Scientist: A loop histidine sits amid the binder's contacts on our target, the ribosomal protein S18 acetylase RimI from Actinomycetes.

The target sequence is: MSAHPAPHPHPLTLHPLAFTPDEIHDVVALYAGNPDYWRAAGDYDPDDIQAAKVEADLREEAATEGSEVLLARDGSGRLAGIVCLLDRHPKDGFPWIGLLMVDGGSRRTGVGRCLAVLVEDRFRAEGRSGLRLAVLENNPGALAFWGALGWQETDRRKDTAHGRPCIVMHKQLV

The starting minibinder, 64 residues long, is: MSFLLKPGFDELYTEEEVKELYEKYKNDPEFQKKLEELKKKGEPTKGEFYYVILKFHYIVFRNQ

This is the structural model for those sequences.
Amino acid sequence: MSAHPAPHPHPLTLHPLAFTPDEIHDVVALYAGNPDYWRAAGDYDPDDIQAAKVEADLREEAATEGSEVLLARDGSGRLAGIVCLLDRHPKDGFPWIGLLMVDGGSRRTGVGRCLAVLVEDRFRAEGRSGLRLAVLENNPGALAFWGALGWQETDRRKDTAHGRPCIVMHKQLV
Amino acid sequence: MSFLLKPGFDELYTEEEVKELYEKYKNDPEFQKKLEELKKKGEPTKGEFYYVILKFHYIVFRNQ
Repeated sequence: MSAHPAPHPHPLTLHPLAFTPDEIHDVVALYAGNPDYWRAAGDYDPDDIQAAKVEADLREEAATEGSEVLLARDGSGRLAGIVCLLDRHPKDGFPWIGLLMVDGGSRRTGVGRCLAVLVEDRFRAEGRSGLRLAVLENNPGALAFWGALGWQETDRRKDTAHGRPCIVMHKQLV
Repeated sequence: MSFLLKPGFDELYTEEEVKELYEKYKNDPEFQKKLEELKKKGEPTKGEFYYVILKFHYIVFRNQ
């Protein structure tokens, strides 16, 4: 037993957000547990995550055709992460990850990598040739995370709604 | 760990590209209805105006 491998992350399953009060409570807690992310992004005050705003934003996203909001739960049923996906971007035709966020206590457990790989595998199984996302330039931790997973920078843009500099990253799936 | 904004609405378009989409849709009655709805809420920011254009373009894209 002396060579017991390090604990593996619990297997993750993906479930569409159903907007129950318990699910919204879980997502608000997940957001509040990632304060450095929101400091970089600016969409939420990390010290005052408003449940009504979180729900409204996710309802708008989930109501958009081709868009999905998925909860990642581990084997115990605990919320381990959230992903927001777009099946085809109007400009490049690729699927996109709009958000991938893991529980703050799951850093160093491989949950983020597991979730990213699940999403990659899903789109690969659908026959997609590539997958894209954008990272904010002021979030170097996210840039390092995706780079370590083999994603490559393809462009630099500013988002037109808020003027935030971002880096477009691509993963070849085939 | 990741980026919040939905890419289909903002991140890949330059201002010039958004202006081209505005010219494409400016005479569309459904677009004008969306624009009037936005203006009823007060003077829109540049970002809000661009969002309406990009969201409308997304709807057109999905209907092709």

How do they meet?

Colleague: All structures and effects here come from computed predictions of the interface, not from measurement. That histidine is target His89. The binder's first helix lies between its loop and target strand residues such as Trp96 and Ala134, while the fourth helix reaches from target Glu60 to Pro90. Each mutant is compared with the baseline, the best design so far.

Scientist: Binder Arg62, in the fourth helix, touches target Glu65 and forms a salt bridge with Asp87, close to the like-charged Arg88. What does R62I do?

Colleague: Predicted binding is essentially unchanged, so the baseline stays. The pose shifts and isoleucine keeps only the Glu65 contact. Losing an attraction and a repulsion together may even out.

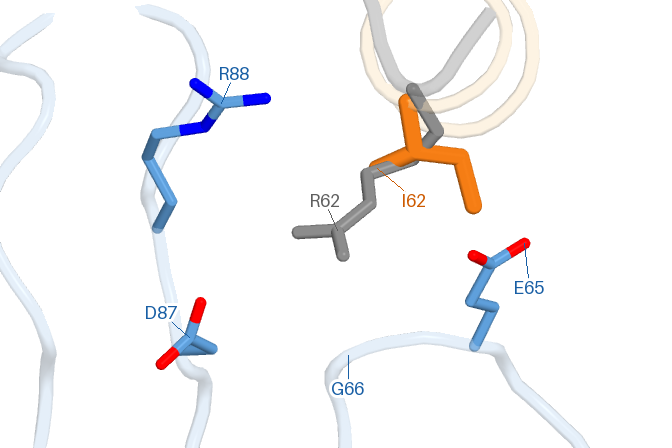
R62I near Glu65, Asp87 and Arg88, with the old side chain gray, the new one orange and target residues blue. In every panel, a dashed line is a polar contact in that particular model; only those that persist from model to model count as bonds in the text.

Scientist: And L4A? Leu4, in the binder's first helix, only grazes target Trp38, Asp43 and Tyr44.

Colleague: It scores about level with the baseline and is not kept. Ala4 lies elsewhere, against target Ile97 and Leu99, with a backbone hydrogen bond to Tyr37. This end of the binder may have several comparable placements.

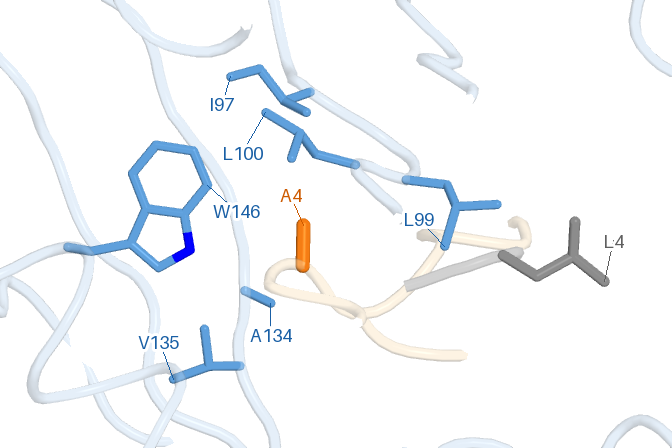
L4A near target Ile97 and Leu99, with the old binder overlaid on the new pose.

Scientist: Binder Phe61, in the fourth helix, rests on target Arg88, His89 and Pro90. How does F61W fare?

Colleague: Predicted affinity increases, making this the baseline. Tryptophan touches the same loop residues, perhaps covering them better with its larger ring. The pose also shifts, and binder Asp10 gains a backbone hydrogen bond with target Thr160 while escaping the like charge of Asp159.

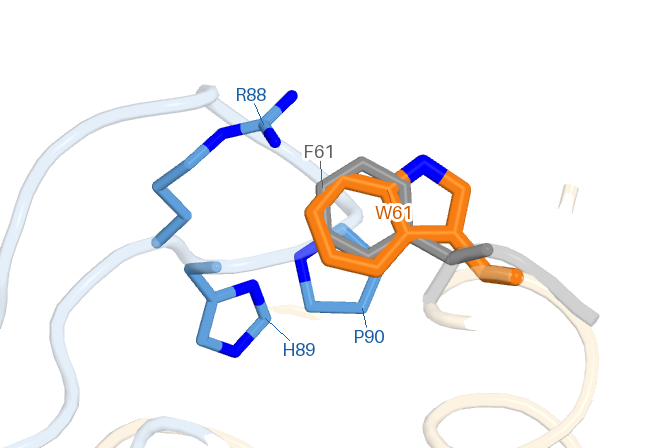
F61W beside target Arg88, His89 and Pro90.

Scientist: What about M1N, G8Y and T14N? Binder Met1 touches target Arg107, Gly8 hydrogen-bonds through its backbone to His89, and Thr14 brushes Arg157 and Thr160.

Colleague: The calculation disfavors this mutant. Tyr8 lies against target Leu86, Trp96 and Gly98 and adds hydrogen bonds, while both asparagines make only faint contact. The accompanying shift costs contacts elsewhere, which may outweigh those gains.

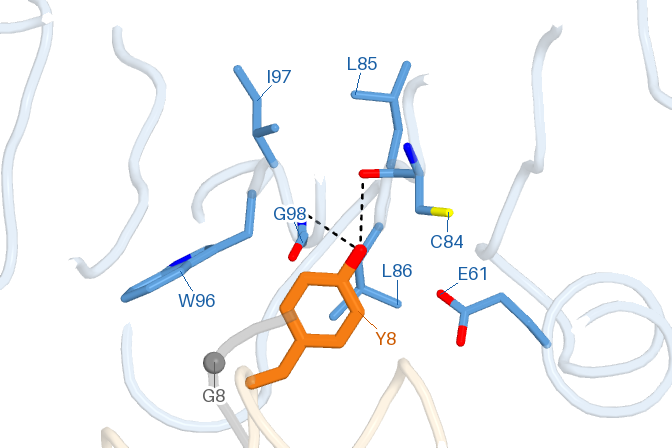
G8Y among target Cys84, Leu86, Trp96 and Gly98.

Scientist: Glu17, in the binder's second helix, has a salt bridge to target Lys91. What happens with E17G?

Colleague: Predicted binding is greatly reduced, and no reliable pose emerges. Glycine removes the charge pairing and tends to loosen helices, so either effect could be responsible.

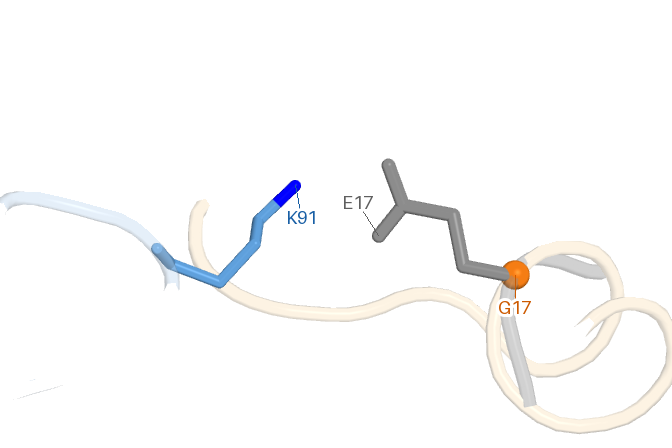
E17G near target Lys91, overlaid on the earlier pose.

Scientist: Take S2Y, L4V and Y13H. Binder Ser2 skims target Leu100 and Met101, Leu4 now nestles against residues including Ile97, Leu99 and Trp146, and the binder's loop residue Tyr13 lies on His89 and Lys91.

Colleague: That scores far below the baseline, with no dependable placement. Shortening Leu4 or replacing the Tyr13 ring could weaken packing, but the changes cannot be separated.

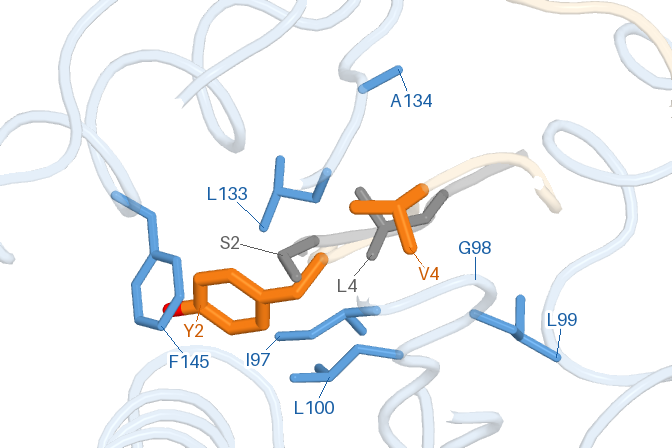
L4V and S2Y near target Ile97, Leu99 and Leu100.

Scientist: How about Y13I, Y51F and R62P? Binder Tyr13 and Arg62 sit against target Lys91 and Asp87 respectively, and Tyr51 just reaches Glu60 and Glu61.

Colleague: Predicted affinity decreases sharply, and the binder's position is uncertain. Isoleucine was tolerated at position 62, so proline distorting the helix is one suspect, and losing the aromatic ring at 13 is another.

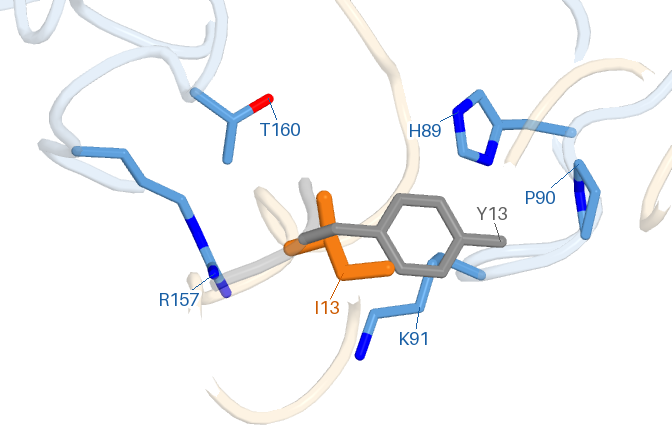
Y13I near target His89 and Lys91, overlaid on the earlier pose.

Scientist: And G8Y, L54P and Y58F? Binder Gly8 bonds to target His89, and Leu54 grazes Thr160. Binder Tyr58 lies against Thr64, Leu86 and Pro90 and hydrogen-bonds to the Glu65 backbone.

Colleague: It is strongly disfavored by the calculation, which finds no trustworthy pose. Proline may disrupt the fourth helix, and phenylalanine lacks tyrosine's bonding hydroxyl, though no change is isolated here.

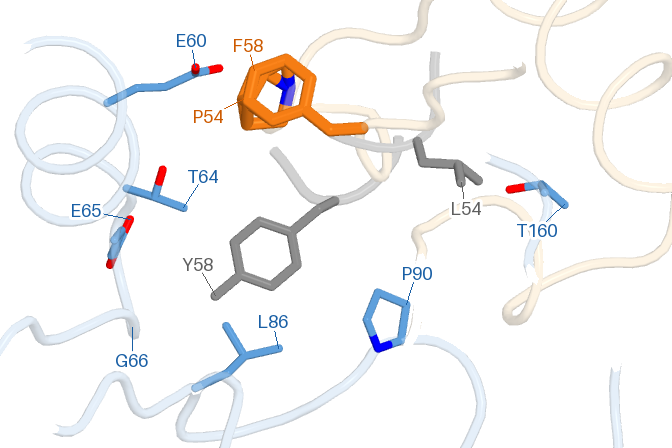
Y58F and L54P near target Glu65, Leu86 and Thr160, overlaid on the earlier pose.

Scientist: Consider L5K, W61F and R62L. Binder Leu5 touches target Leu136 and bonds through its backbone to Tyr37, Trp61 covers the His89 loop, and Arg62 pairs with Asp87.

Colleague: Predicted binding is much reduced. Lys5 forms a salt bridge with target Asp159 but approaches the positive Arg164, Phe61 misses His89, and Leu62 keeps only Glu65. The new charge pair apparently cannot offset the rest, which includes undoing F61W.

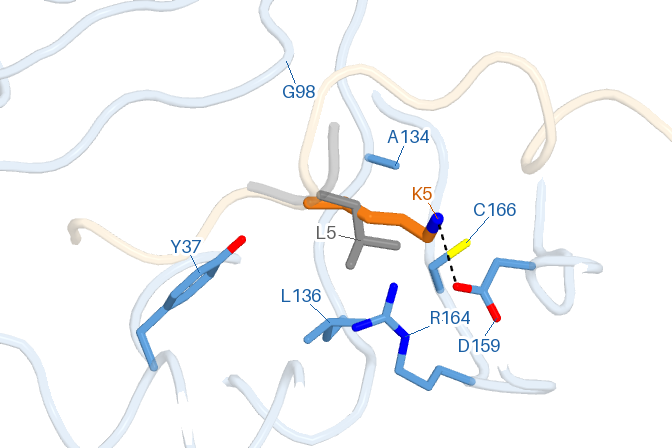
L5K near target Leu136, Asp159 and Arg164.

Scientist: What of E11F, Y13D and W61F? Binder Glu11 touches target Ala134 and Cys166 near the like-charged Asp159, while Tyr13 and Trp61 both lie on the His89 loop.

Colleague: This mutant scores far below the baseline and cannot be placed with confidence. Removing one ring from that loop and shrinking another may contribute, as may the bulk at position 11.

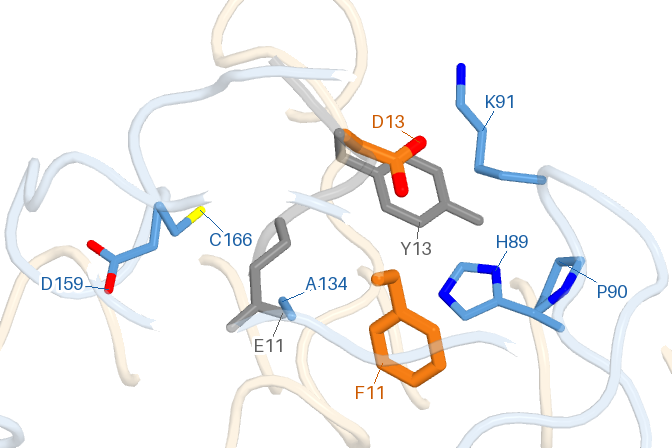
E11F and Y13D near target His89, Lys91 and Asp159, overlaid on the earlier pose.

Scientist: Now L5K, F9L and R62F. Binder Leu5 contacts target Leu136, Phe9 sits on Leu86 and His89, and Arg62 bridges to Asp87.

Colleague: Predicted affinity decreases. Lys5 hardly reaches target Glu61, Leu9 touches Pro90 and bonds through its backbone to His89, and Phe62 rests on Glu65 and Gly66. Lost hydrophobic packing along the first helix is a possible cause.

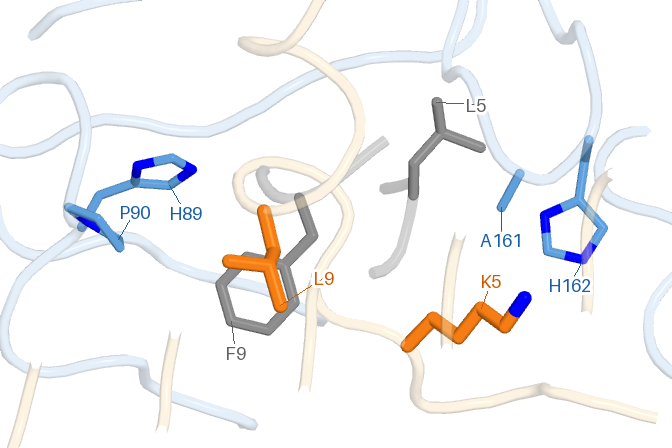
L5K and F9L with target His89 and Pro90, the old binder overlaid on the new pose.

Scientist: What do F3Q, D10S and E11A do? In the first helix, Phe3 makes only glancing contacts, including target Tyr37 and Leu100. Binder Asp10 touches Asp159 and Ala161, and Glu11 also lies near Asp159.

Colleague: Predicted binding is improved, and all three changes enter the baseline. In a shifted pose, Gln3 hydrogen-bonds to target Glu61 and Ser67, Ser10 to Asp159, Thr160 and Ala161, and the Ala11 backbone to Arg157. Removing negative charges beside an aspartate plausibly helps, but the credit belongs to the set.

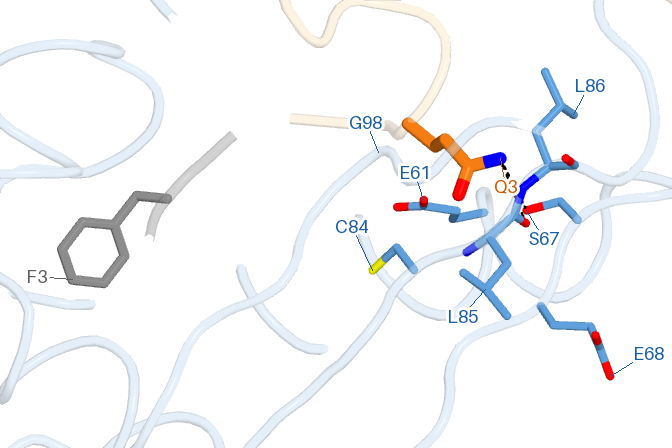
F3Q near target Glu61, Ser67 and Leu86, with the old binder overlaid on the new pose.

Scientist: And Y58F alone? Binder Tyr58 still lies on target Thr64, Leu86 and Pro90, bonded to the Glu65 backbone.

Colleague: It scores below the baseline. Phenylalanine preserves the packing but loses the hydrogen bond, which suggests that the hydroxyl itself matters.

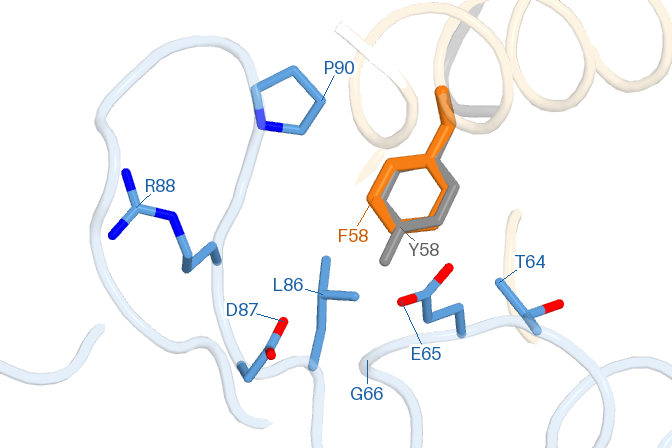
Y58F among target Thr64, Glu65, Leu86 and Pro90.

Scientist: How about A11W, G47Y and R62Q? The binder's Ala11 backbone bonds to target Arg157, Gly47 skims Ala161, and Arg62 pairs with Asp87.

Colleague: The calculation heavily disfavors them. Trp11 reaches target Trp96, Ala134 and Cys166, Tyr47 covers Thr160 through His162, and Gln62 bonds to the Glu65 backbone. However, the pose shifts and both the Arg157 bond and the salt bridge disappear, so the added bulk may displace a better arrangement.

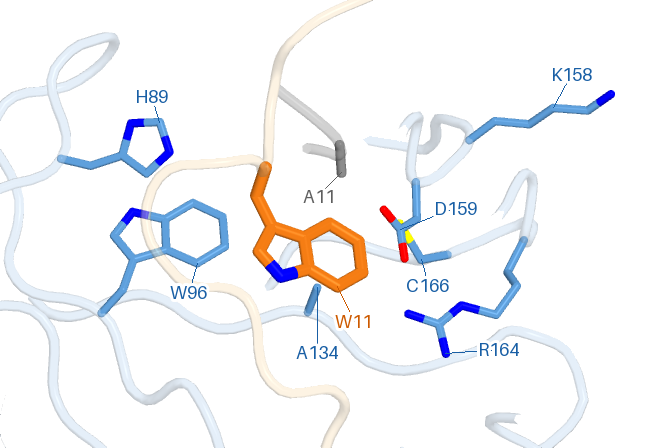
A11W near target Trp96, Ala134, Asp159 and Cys166.

Scientist: Binder Gly8 now lightly touches target His89, Trp96 and Ala134. What follows from G8L?

Colleague: Predicted binding is reduced. Leucine meets target Leu86, His89 and Trp96, but the binder moves, and its Lys6 loses a salt bridge with Glu61. With these neighbors, making room for leucine seems to cost more than it returns.

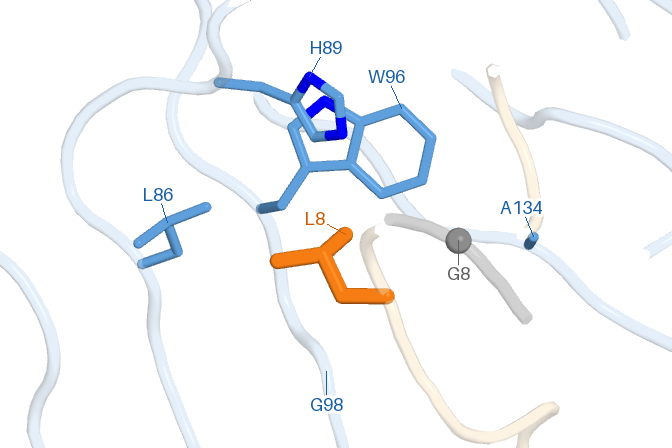
G8L beside target Leu86, His89 and Trp96.

Scientist: Take Q3H, F9H and Y51N. Binder Gln3 bonds to target Glu61 and Ser67, Phe9 lies against Leu86, His89 and Pro90, and Tyr51 hydrogen-bonds to Glu60.

Colleague: Here predicted affinity decreases. The pose shifts, His3 and Asn51 make only marginal contact, and His9 retains just target Leu86. All three positions lose interactions, so each could contribute.

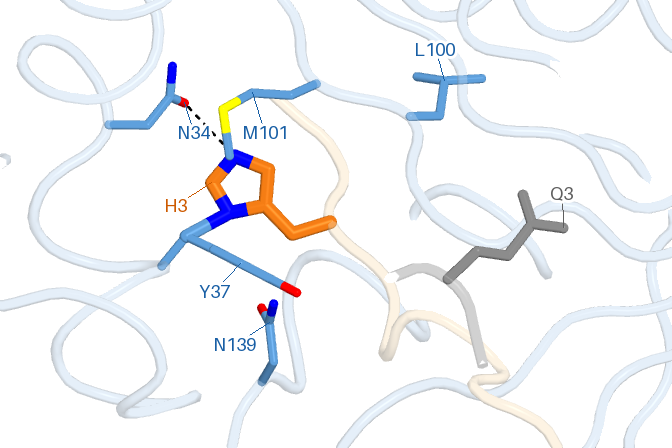
Q3H near target Tyr37 and Leu100, with the old binder overlaid on the new pose.

Scientist: What about A11Y, at the binder alanine whose backbone bonds to target Arg157?

Colleague: It is disfavored by the calculation. Tyrosine lies against target Trp96, Ala134 and Asp159, and its backbone bonds to His89 instead. The pose shifts, as in the mutant with tryptophan here, suggesting that a large ring pushes the helix out of place.

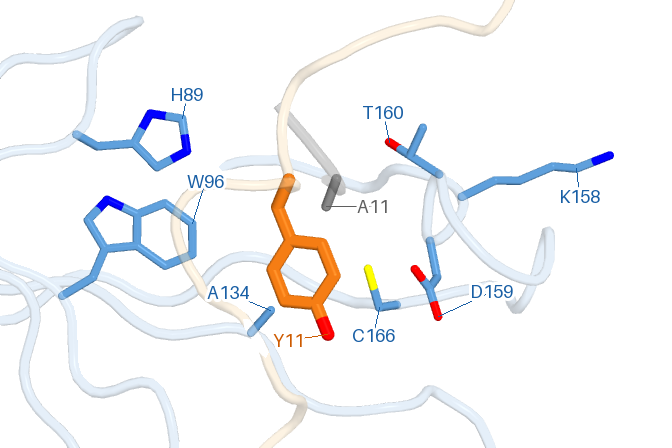
A11Y near target His89, Trp96, Ala134 and Asp159.

Scientist: And Q3F, F9L and S10D? Binder Gln3 bonds to target Glu61 and Ser67, Phe9 rests on the His89 loop, and Ser10 bonds to Asp159 through Ala161.

Colleague: The mutant scores below the baseline. Phe3 finds no lasting partner and Asp10 only brushes its former neighbors, while Leu9 keeps most of its contacts. Lost hydrogen bonds and an acid returned near target Asp159 are plausible reasons.

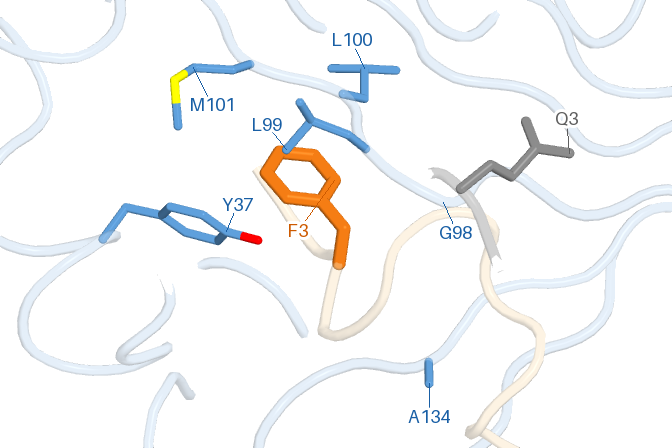
Q3F with target Tyr37, Leu99 and Leu100, the old binder overlaid on the new pose.

Scientist: Consider L4A, P7F and G8L. Binder Leu4 now has no consistent contact, Pro7 touches target Leu136 and Asp159, and Gly8 grazes His89, Trp96 and Ala134.

Colleague: Predicted affinity increases greatly, and this becomes the baseline. Ala4 fits against target Cys84 and Gly98, Phe7 against Ala134 and Leu136, and Leu8 against Leu86 and Trp96, with a backbone bond to His89. L4A alone was neutral in the starting design, G8L alone was disfavored, and P7F never appears alone. The three may together seat the helix on this largely nonpolar surface.

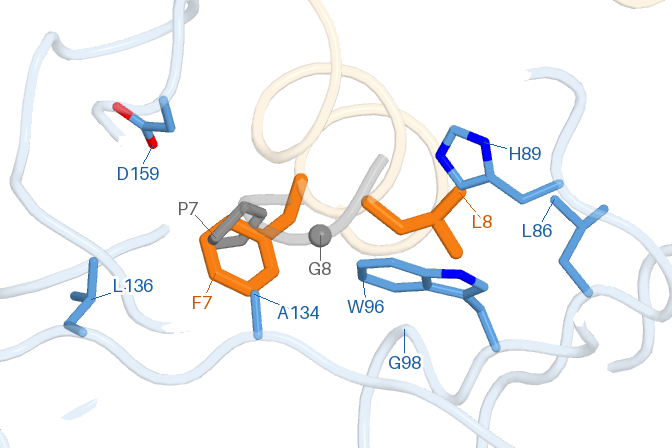
P7F and G8L among target Leu86, Trp96, Ala134 and Leu136.

Scientist: Which design is best overall?

Colleague: That one, which scores far above the start and has a confidently predicted interface. It carries F3Q, L4A, P7F, G8L, D10S, E11A and F61W.

Its sequence is: MSQALKFLFSALYTEEEVKELYEKYKNDPEFQKKLEELKKKGEPTKGEFYYVILKFHYIVWRNQ

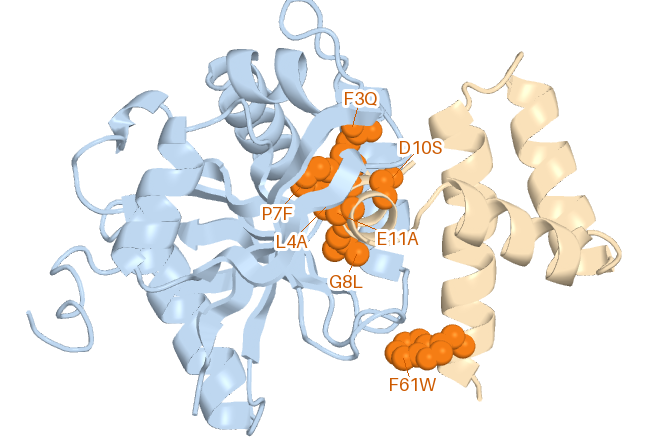
The final complex, with the target pale blue, the binder pale orange and side chains that differ from the start as orange spheres.

Scientist: So what does this target want from a binder?

Colleague: The predictions favor a first helix combining small Ala4, aromatic Phe7 and aliphatic Leu8 against the target's strands. They also favor, as a set, polar Gln3 with small, uncharged Ser10 and Ala11 near target Asp159. Around the target's His89 loop, the favored binder packs Phe9, Leu12, Tyr13 and Trp61, and pairs Glu17 with Lys91. Its fourth helix offers Tyr51 and Lys55 to target Glu60 and the Tyr58 hydroxyl to the Glu65 backbone, while the Arg62 salt bridge appears dispensable.

The predictions disfavor glycine at binder position 17, phenylalanine at 58, large rings at 11, and enlarging position 8 without adjusting its neighbors. Prolines in the fourth helix and replacements for Tyr13 also look worth avoiding, though that evidence comes only from combined changes.